# Designing a nanobody against an Hpt domain-containing protein

The target is an Hpt domain-containing protein from unclassified Massilia: MSAPDLQGKVDLMAKLFRGRLPVRFEKMNEALAACQAGAADPQAGLTELHRLLHSLAGAAGTFGLDGLGQQAKEIEHQVAALLANGQHSDADLARIGQALHTLQSKN

The starting nanobody, numbered sequentially along its chain, is: QVQLQESGGGLVQAGGSLRLSCAASGSFFRDKVIGWYRQAPGKQRELVAVIEGTHTVYADSVKGRFTISRDNAKNTVYLQMDSLRPEDTAVYYCNAPLDLDSPPDYWGQGTQVTVSS

This is the structural model for those sequences.
Amino acid sequence: MSAPDLQGKVDLMAKLFRGRLPVRFEKMNEALAACQAGAADPQAGLTELHRLLHSLAGAAGTFGLDGLGQQAKEIEHQVAALLANGQHSDADLARIGQALHTLQSKN
Amino acid sequence: QVQLQESGGGLVQAGGSLRLSCAASGSFFRDKVIGWYRQAPGKQRELVAVIEGTHTVYADSVKGRFTISRDNAKNTVYLQMDSLRPEDTAVYYCNAPLDLDSPPDYWGQGTQVTVSS
């Protein structure tokens, strides 16, 4: 009768996912830095940031972390809008950076 | 294909220590999530330790006593078991990759750990 065994696996994998969040956030911060003035290809940085946020939202949903997933998706939409515009300002990046900081501080 | 082989089990007195090894053939471990499971007589197999990269997590029943680690150069994952209790008696298995949606495809023979009181 092993509903506990399945739940135990889910709990452990969710713990693993949470423990890996700092690595994911570090990669997101690196992608955001690649969008800044003086970068070789700021649009590639935004594209990578979008990819990382999309991946986080999907993984968070898989492990039942719907709050994290929704927060990641909100930031993903903001980045997608900048990509669709084909341009971004320093103020846009500051807004994204603050949203990422808030996401990281709550998780 | 990757084949995993467990070793290092044996008979040990309560309070003692053992180190289990999980050696891979074929592909390397580097990007895999590796878990140690155990199955006591009459019970279902339970996941007790997991490693991904440098991150580790443990079931509450073994936390603080068991340590999972890996040596990528040797393509080997270890389970250091300290402060062993009779309740830790089980066949221990390693497996990869871990997936919530499907069980591992097949299991090796495992390695028996017996802890006497």

Every structure and effect on binding described here comes from a computational assessment of the interface, with nothing measured by experiment.

## Candidate 1

What happens when the binder's CDR3 loop changes Leu100 to Val?

The replacement is predicted to improve binding and is kept. The starting nanobody has no reliable placement, whereas this one settles with Val100 against target Val10 and Phe63. The shorter, branched side chain may fit that hydrophobic patch more easily.

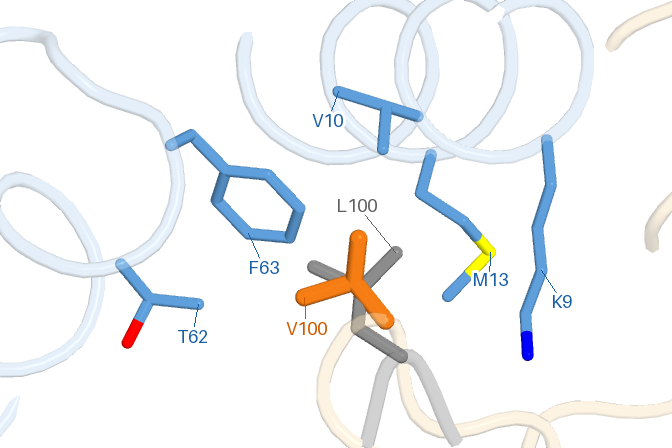
Leu100 to Val, with the old side chain gray, the new one orange, and target residues including Val10 and Phe63 blue. In every panel, a dashed line is a polar contact in that particular model; the description keeps to bonds found in a majority of the models.

## Candidate 2

How does the design respond to Thr54 to Asp in CDR2 and Asp105 to Glu in CDR3?

It scores above the best design so far, and both replacements carry forward. Neither position touches the target consistently, before or after. Binder His55 gains contact with target Gly19, so the benefit may be indirect.

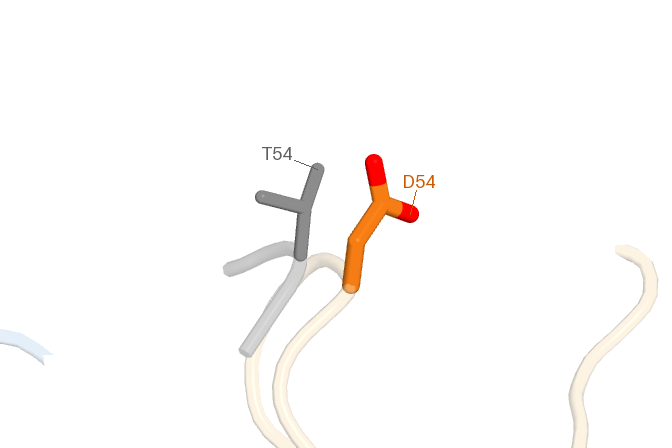
Thr54 to Asp, with no target residue near enough to draw.

## Candidate 3

What follows from Val33 to Ile in CDR1 with His55 to Ser in CDR2?

This candidate is far less likely to bind, by the model. Val33 previously rests on target Met13, and His55 on target Leu16, Gly19 and Arg20; now no dependable complex forms. Serine may cover too little surface, or isoleucine may crowd its neighbours.

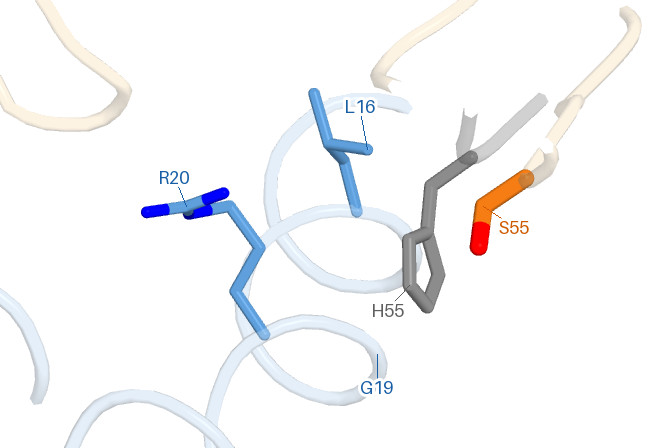
His55 to Ser beside target Leu16, Gly19 and Arg20.

## Candidate 4

What is the effect of Glu52 to Asp in CDR2, plus Leu98 to Trp and Val100 to Leu in CDR3?

The predicted effect is strongly negative. The binder's position becomes uncertain, where before Glu52 forms a salt bridge with target Arg20, Leu98 meets target Met13, and Val100 meets target Val10 and Phe63. Leu100 also accompanies the starting design's uncertain placement, making it a suspect, though any of the three could contribute.

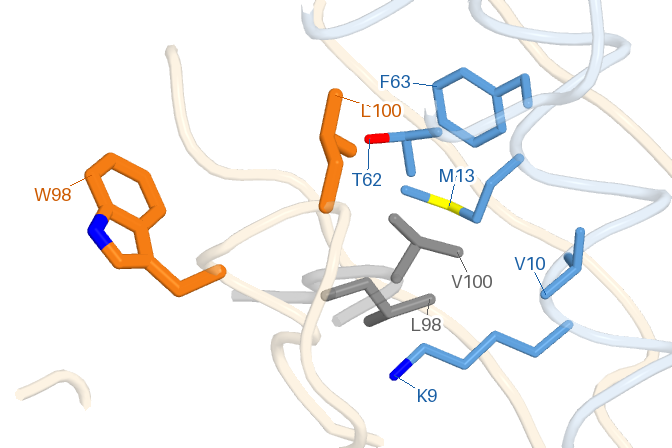
Val100 to Leu and Leu98 to Trp, overlaid on the earlier pose near target Val10, Met13 and Phe63.

## Candidate 5

How does His55 to Val in CDR2 fare alongside Asp99 to Tyr, Val100 to Ile and Pro104 to Glu in CDR3?

Together they are expected to help, and all four are kept. Glu104 forms a salt bridge with target Lys9, which proline only grazes. Ile100 retains target Val10 and Phe63 while adding Met13 and Thr62. Val55 covers the same residues as histidine, and Tyr99 preserves a backbone hydrogen bond to target Lys9. The charge pair and wider packing are plausible causes, but neither is tested alone.

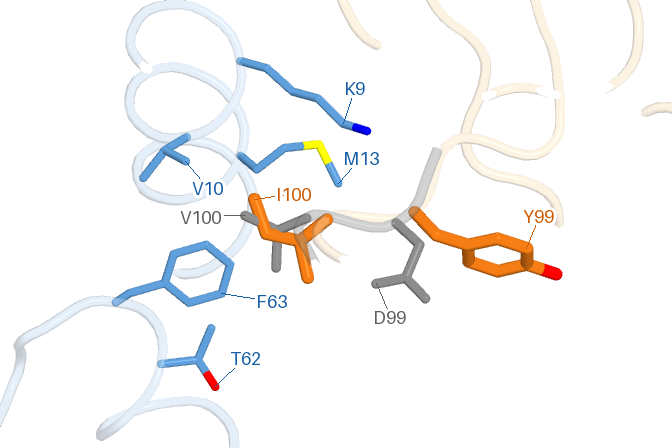
Val100 to Ile and Asp99 to Tyr near target Lys9, Val10, Met13, Thr62 and Phe63.

## Candidate 6

What comes of Val57 to Gly and Ala59 to Gln in the binder's CDR2, with Tyr99 to Asn in CDR3?

The combination scores far below the best design so far and has no trustworthy placement. Glycine removes the side chain lying across target Leu12, Lys15 and Leu16, a likely cost. Binder Ala59 has only brushed target Leu12, and Tyr99's bond to target Lys9 involves backbone, so their roles are less clear.

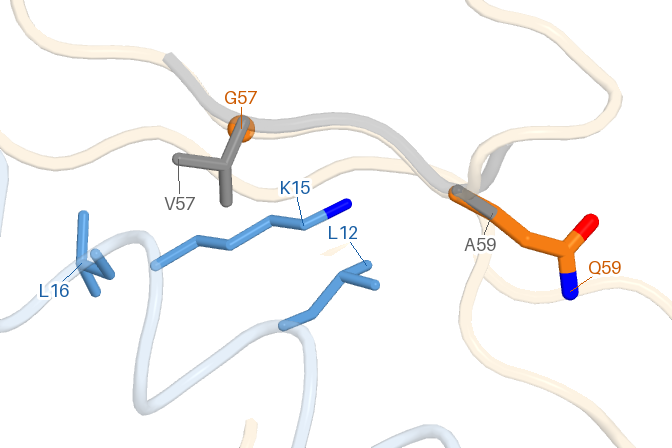
Binder Val57 to Gly and Ala59 to Gln, overlaid on the earlier pose near target Leu12, Lys15 and Leu16.

## Candidate 7

What does the model make of Asp54 to Gly in CDR2, with Leu98 to Pro and Glu104 to Val in CDR3?

They are predicted to impair binding severely. Pro98 loses the packing against target Met13, and uncharged Val104 loses the salt bridge to target Lys9, while Gly54 gains only a glancing contact with target Arg20. Elsewhere, binder Asp60 loses its salt bridge to target Lys15, and binder Glu46 approaches the similarly charged target Asp5. Poorer charge matching may explain part of the drop.

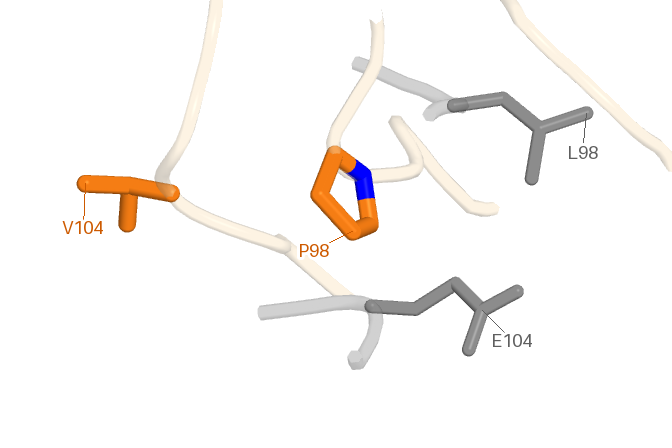
Glu104 to Val and Leu98 to Pro, with the old binder overlaid on the new pose and no target residue within drawing range.

## Candidate 8

What does Val33 to Leu in CDR1 do alone?

It is expected to hurt greatly. Valine sits against target Leu16 in the best design so far, but with leucine the model cannot settle on an arrangement. Both are hydrophobic, which suggests a restriction on size or shape.

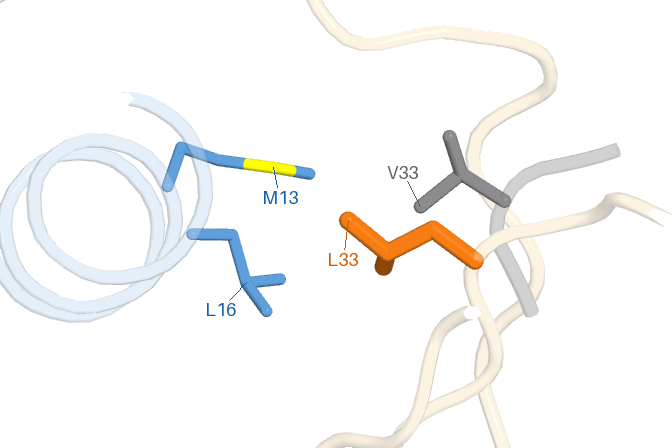
Val33 to Leu beside target Met13 and Leu16.

## Candidate 9

How do Phe29 to Ile in CDR1, and Pro97 to Leu and Ile100 to Val in CDR3, affect the prediction?

The predicted effect is strongly positive, and all three carry forward. Position 29 still lacks a lasting contact, while Leu97 now lightly touches target Met13. Position 100 keeps target Phe63 but trades Val10, Met13 and Thr62 for Phe17.

The wider interface shifts too. Binder Leu47 gains target Met13, and binder Val50 moves from target Leu12 to Met13 and Leu16. Binder Arg45 and Asp60 lose target Pro4 and Lys15, respectively. Removing proline may let CDR3 adopt a better hydrophobic fit, although that replacement is not isolated.

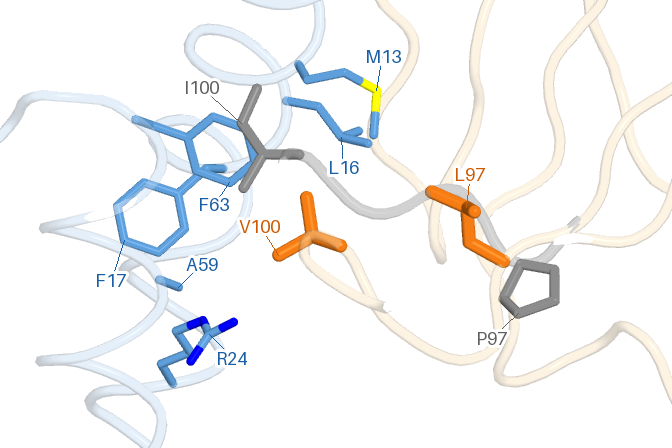
Ile100 to Val and Pro97 to Leu, with the old binder overlaid on the new pose near target Met13, Phe17 and Phe63.

## Candidate 10

What results from Val50 to Trp in CDR2 and Asp101 to Tyr in CDR3?

By the model, the nanobody is much less likely to bind, and its orientation is unresolved. Val50 previously lies against target Met13 and Leu16. Asp101 hydrogen-bonds to the backbone of target Ala59 and also contacts target Thr62 and Phe63. Large aromatic rings may overfill either site.

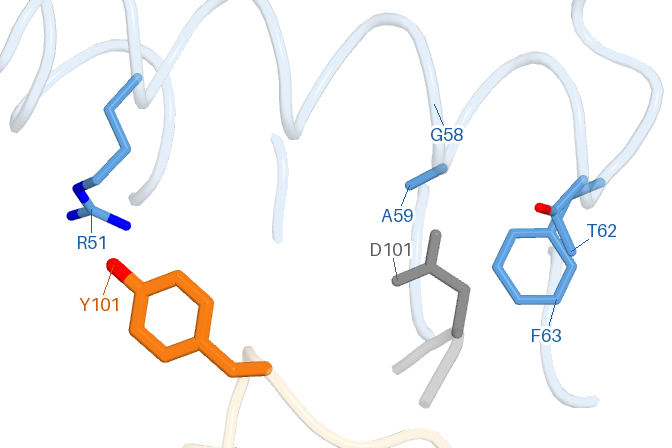
Asp101 to Tyr, overlaid on the earlier pose near target Ala59, Thr62 and Phe63.

## Candidate 11

Where do Glu52 to Asp and Val57 to Pro in CDR2, plus Leu97 to Ile and Asp101 to Tyr in CDR3, leave the design?

It scores far below the best design so far. Asp52 keeps the salt bridge to target Arg20, Pro57 keeps valine's partners, and Ile97 rests on target Met13. Tyr101, however, leaves target Ala59 and Phe63, meeting target Val10 and bonding to the backbone of Thr62. Binder Val33 and Val50 both lose target Leu16. New polar contacts with target Lys15 apparently cannot offset the disturbed packing.

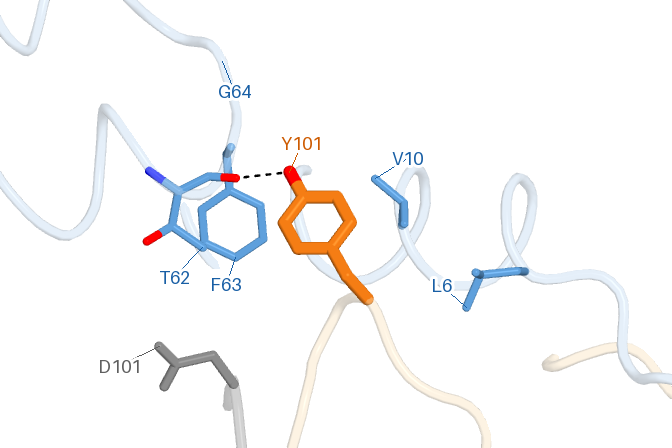
Asp101 to Tyr, with the old binder overlaid on the new pose near target Val10, Thr62 and Phe63.

## Candidate 12

How does Ile51 to Glu in CDR2 fare?

The replacement is predicted to impair binding sharply, leaving no convincing complex. Isoleucine only skims target Leu16, so direct contact hardly explains this. Position 51 may instead support the nanobody's own fold, where a charge would be costly to bury.

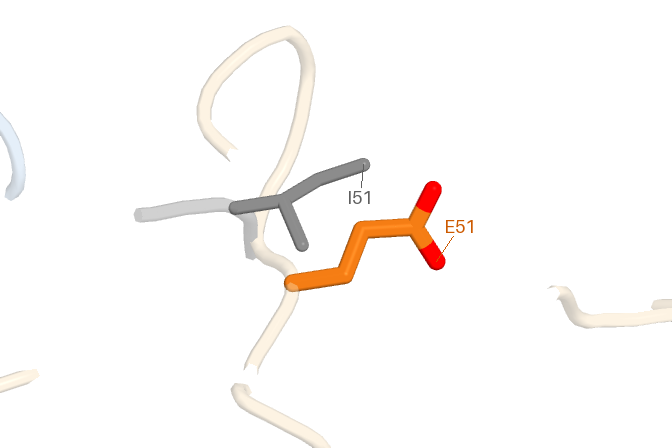
Ile51 to Glu, with no target residue close enough to show.

## Candidate 13

What happens with Leu97 to Phe in CDR3?

A large negative effect is predicted. Leucine makes only light contact with target Met13, yet phenylalanine leaves the binder without a reliable position. Its rigid ring may fit poorly at the base of the loop.

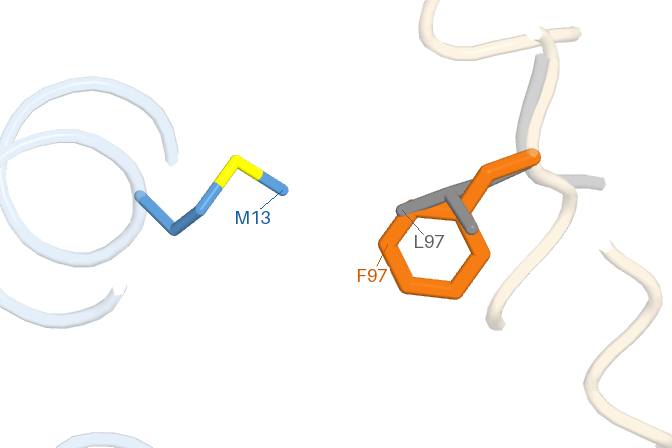
Leu97 to Phe, overlaid on the earlier pose beside target Met13.

## Candidate 14

What does Val57 to Met in CDR2 change?

It makes the design far less likely to bind, by the model. Valine fits against target Leu12, Lys15 and Leu16, whereas methionine yields no settled arrangement. This helical surface seems to favor a compact side chain over a long, flexible one.

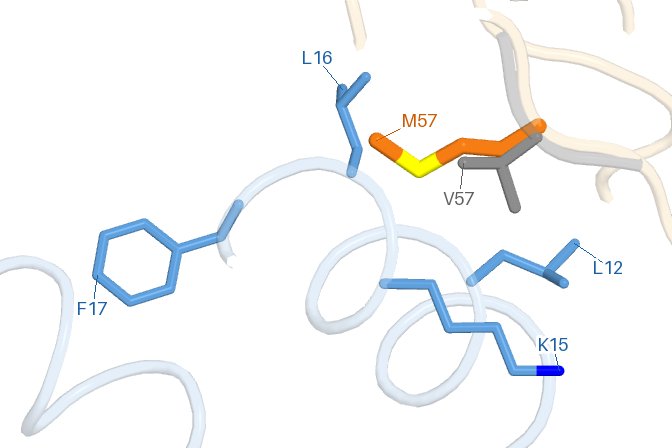
Val57 to Met, overlaid on the earlier pose near target Leu12, Lys15 and Leu16.

## Candidate 15

How does Gly53 to Leu in CDR2 compare with the best design so far?

It scores far below it. Leucine lies against target Arg20, which glycine scarcely reaches, so the contacts do not explain the loss. Glycine may permit a backbone turn that leucine strains.

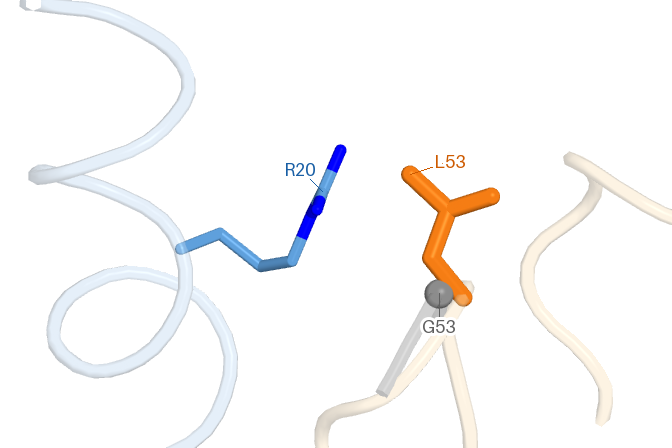
Gly53 to Leu beside target Arg20.

## Candidate 16

What is predicted for Leu97 to Tyr in CDR3?

Tyrosine is expected to hurt substantially. It engages target Met13 more fully than leucine, but binder Val100 loses target Phe17 and binder Asp101 loses target Phe63. Together with the phenylalanine result, this suggests that a ring here displaces the rest of CDR3.

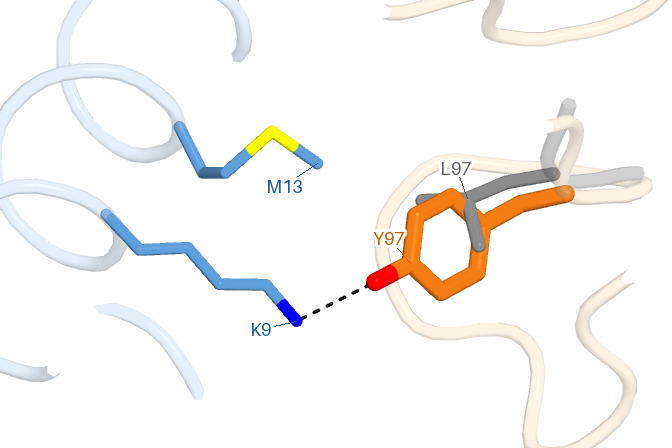
Leu97 to Tyr near target Lys9 and Met13.

## Candidate 17

What follows from Val33 to Trp in CDR1, Tyr58 to Met in CDR2 and Asp101 to Leu in CDR3?

The set is predicted to impair binding greatly, and no dependable placement emerges. Tryptophan may crowd target Leu16 where valine fits, and leucine's side chain cannot reproduce aspartate's hydrogen bond to target Ala59. Tyr58 has only marginal contact with target Leu12 beforehand. The three effects cannot be separated.

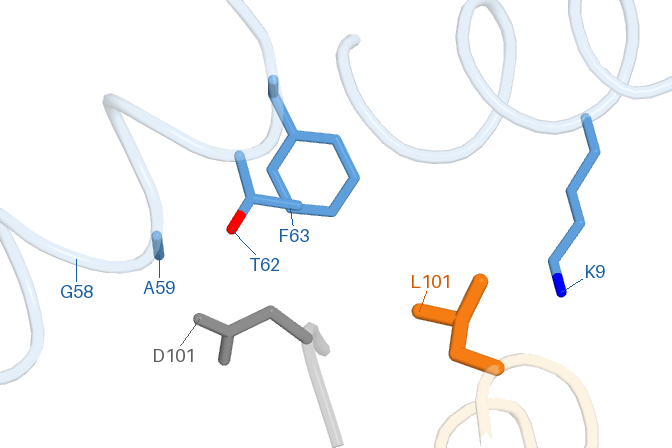
Asp101 to Leu, overlaid on the earlier pose near target Ala59, Thr62 and Phe63.

## Candidate 18

What does Val100 to Ile in CDR3 do by itself?

It scores about level with the best design so far, so valine stays. Isoleucine keeps target Phe17 and Phe63 and adds Leu16, while binder Val33 loses target Leu16 and binder Asp101 loses target Phe63. These changes may cancel. The tie suggests that candidate 9 owes its gain mainly to Leu97, Ile29 or both.

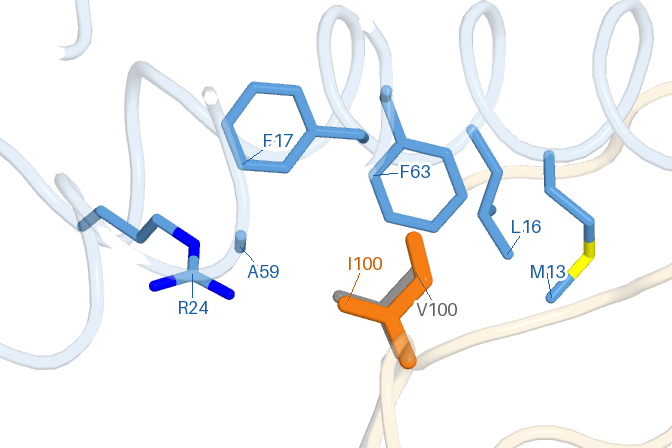
Val100 to Ile near target Leu16, Phe17 and Phe63.

## Candidate 19

How do Leu97 to Gln and Asp101 to Asn in CDR3 fare together?

Their predicted effect is negative. Gln97 grazes target Met13 as leucine does, but Asn101 loses the hydrogen bond to target Ala59 and only brushes target Met13, Thr62 and Phe63. Binder Val100 slips from target Phe17 to Met13, binder Leu47 loses target Met13, and binder Glu105 loses its salt bridge to target Lys9. Either replacement could be loosening the loop.

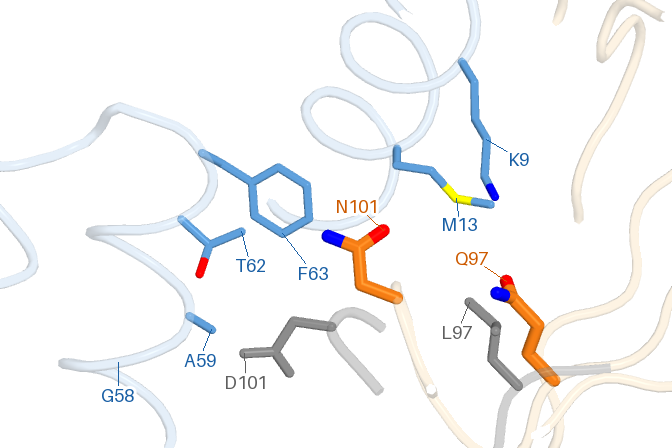
Asp101 to Asn and Leu97 to Gln near target Met13, Ala59, Thr62 and Phe63.

## The resulting design and what the target favors

Candidate 9 is the overall best, scoring far above the start with a confidently predicted interface. It carries Phe29 to Ile, Thr54 to Asp, His55 to Val, Pro97 to Leu, Asp99 to Tyr, Leu100 to Val, Pro104 to Glu and Asp105 to Glu.

Its sequence is: QVQLQESGGGLVQAGGSLRLSCAASGSFIRDKVIGWYRQAPGKQRELVAVIEGDVTVYADSVKGRFTISRDNAKNTVYLQMDSLRPEDTAVYYCNALLYVDSPEEYWGQGTQVTVSS

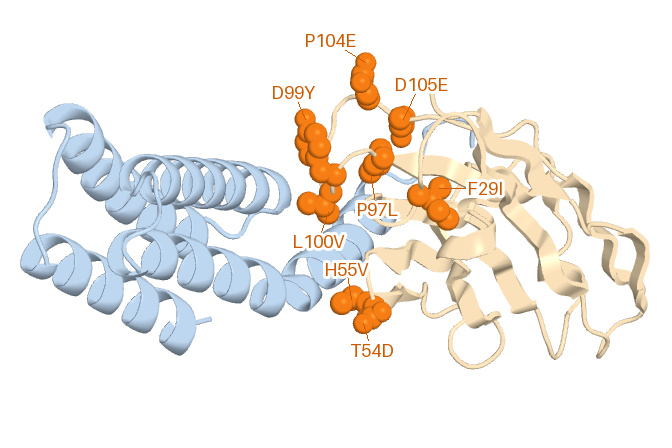
The whole final complex, with the target pale blue, the binder pale orange and side chains that differ from the start as orange spheres.

The predictions favor compact hydrophobic side chains along the target helix bearing Leu12, Met13 and Leu16. Binder Val33, Val50, Val55 and Val57 all meet target Leu16, with framework Leu47 covering target Lys9, Leu12 and Met13. In CDR3, they favor valine or isoleucine at 100 against target Phe17 and Phe63, leucine at 97, and aspartate at 101 bonding to the backbone of target Ala59.

Polar partners border this modelled core. Binder Glu52 and Glu105 pair with target Arg20 and Lys9, respectively, and framework Gln44 bonds to the backbone of target Ala3. Binder Lys63 remains near target Lys15, a possible repulsion that no candidate tests.

The predictions argue against longer side chains at binder positions 33 and 57, aromatic rings at 97, glutamate at 51 and leucine in place of Gly53. Replacing Val50, Leu98 or Asp101 also looks unfavorable, though only combinations test these. Overall, they favor small, well-fitting hydrophobic groups edged by acidic residues over bulk added at any one contact.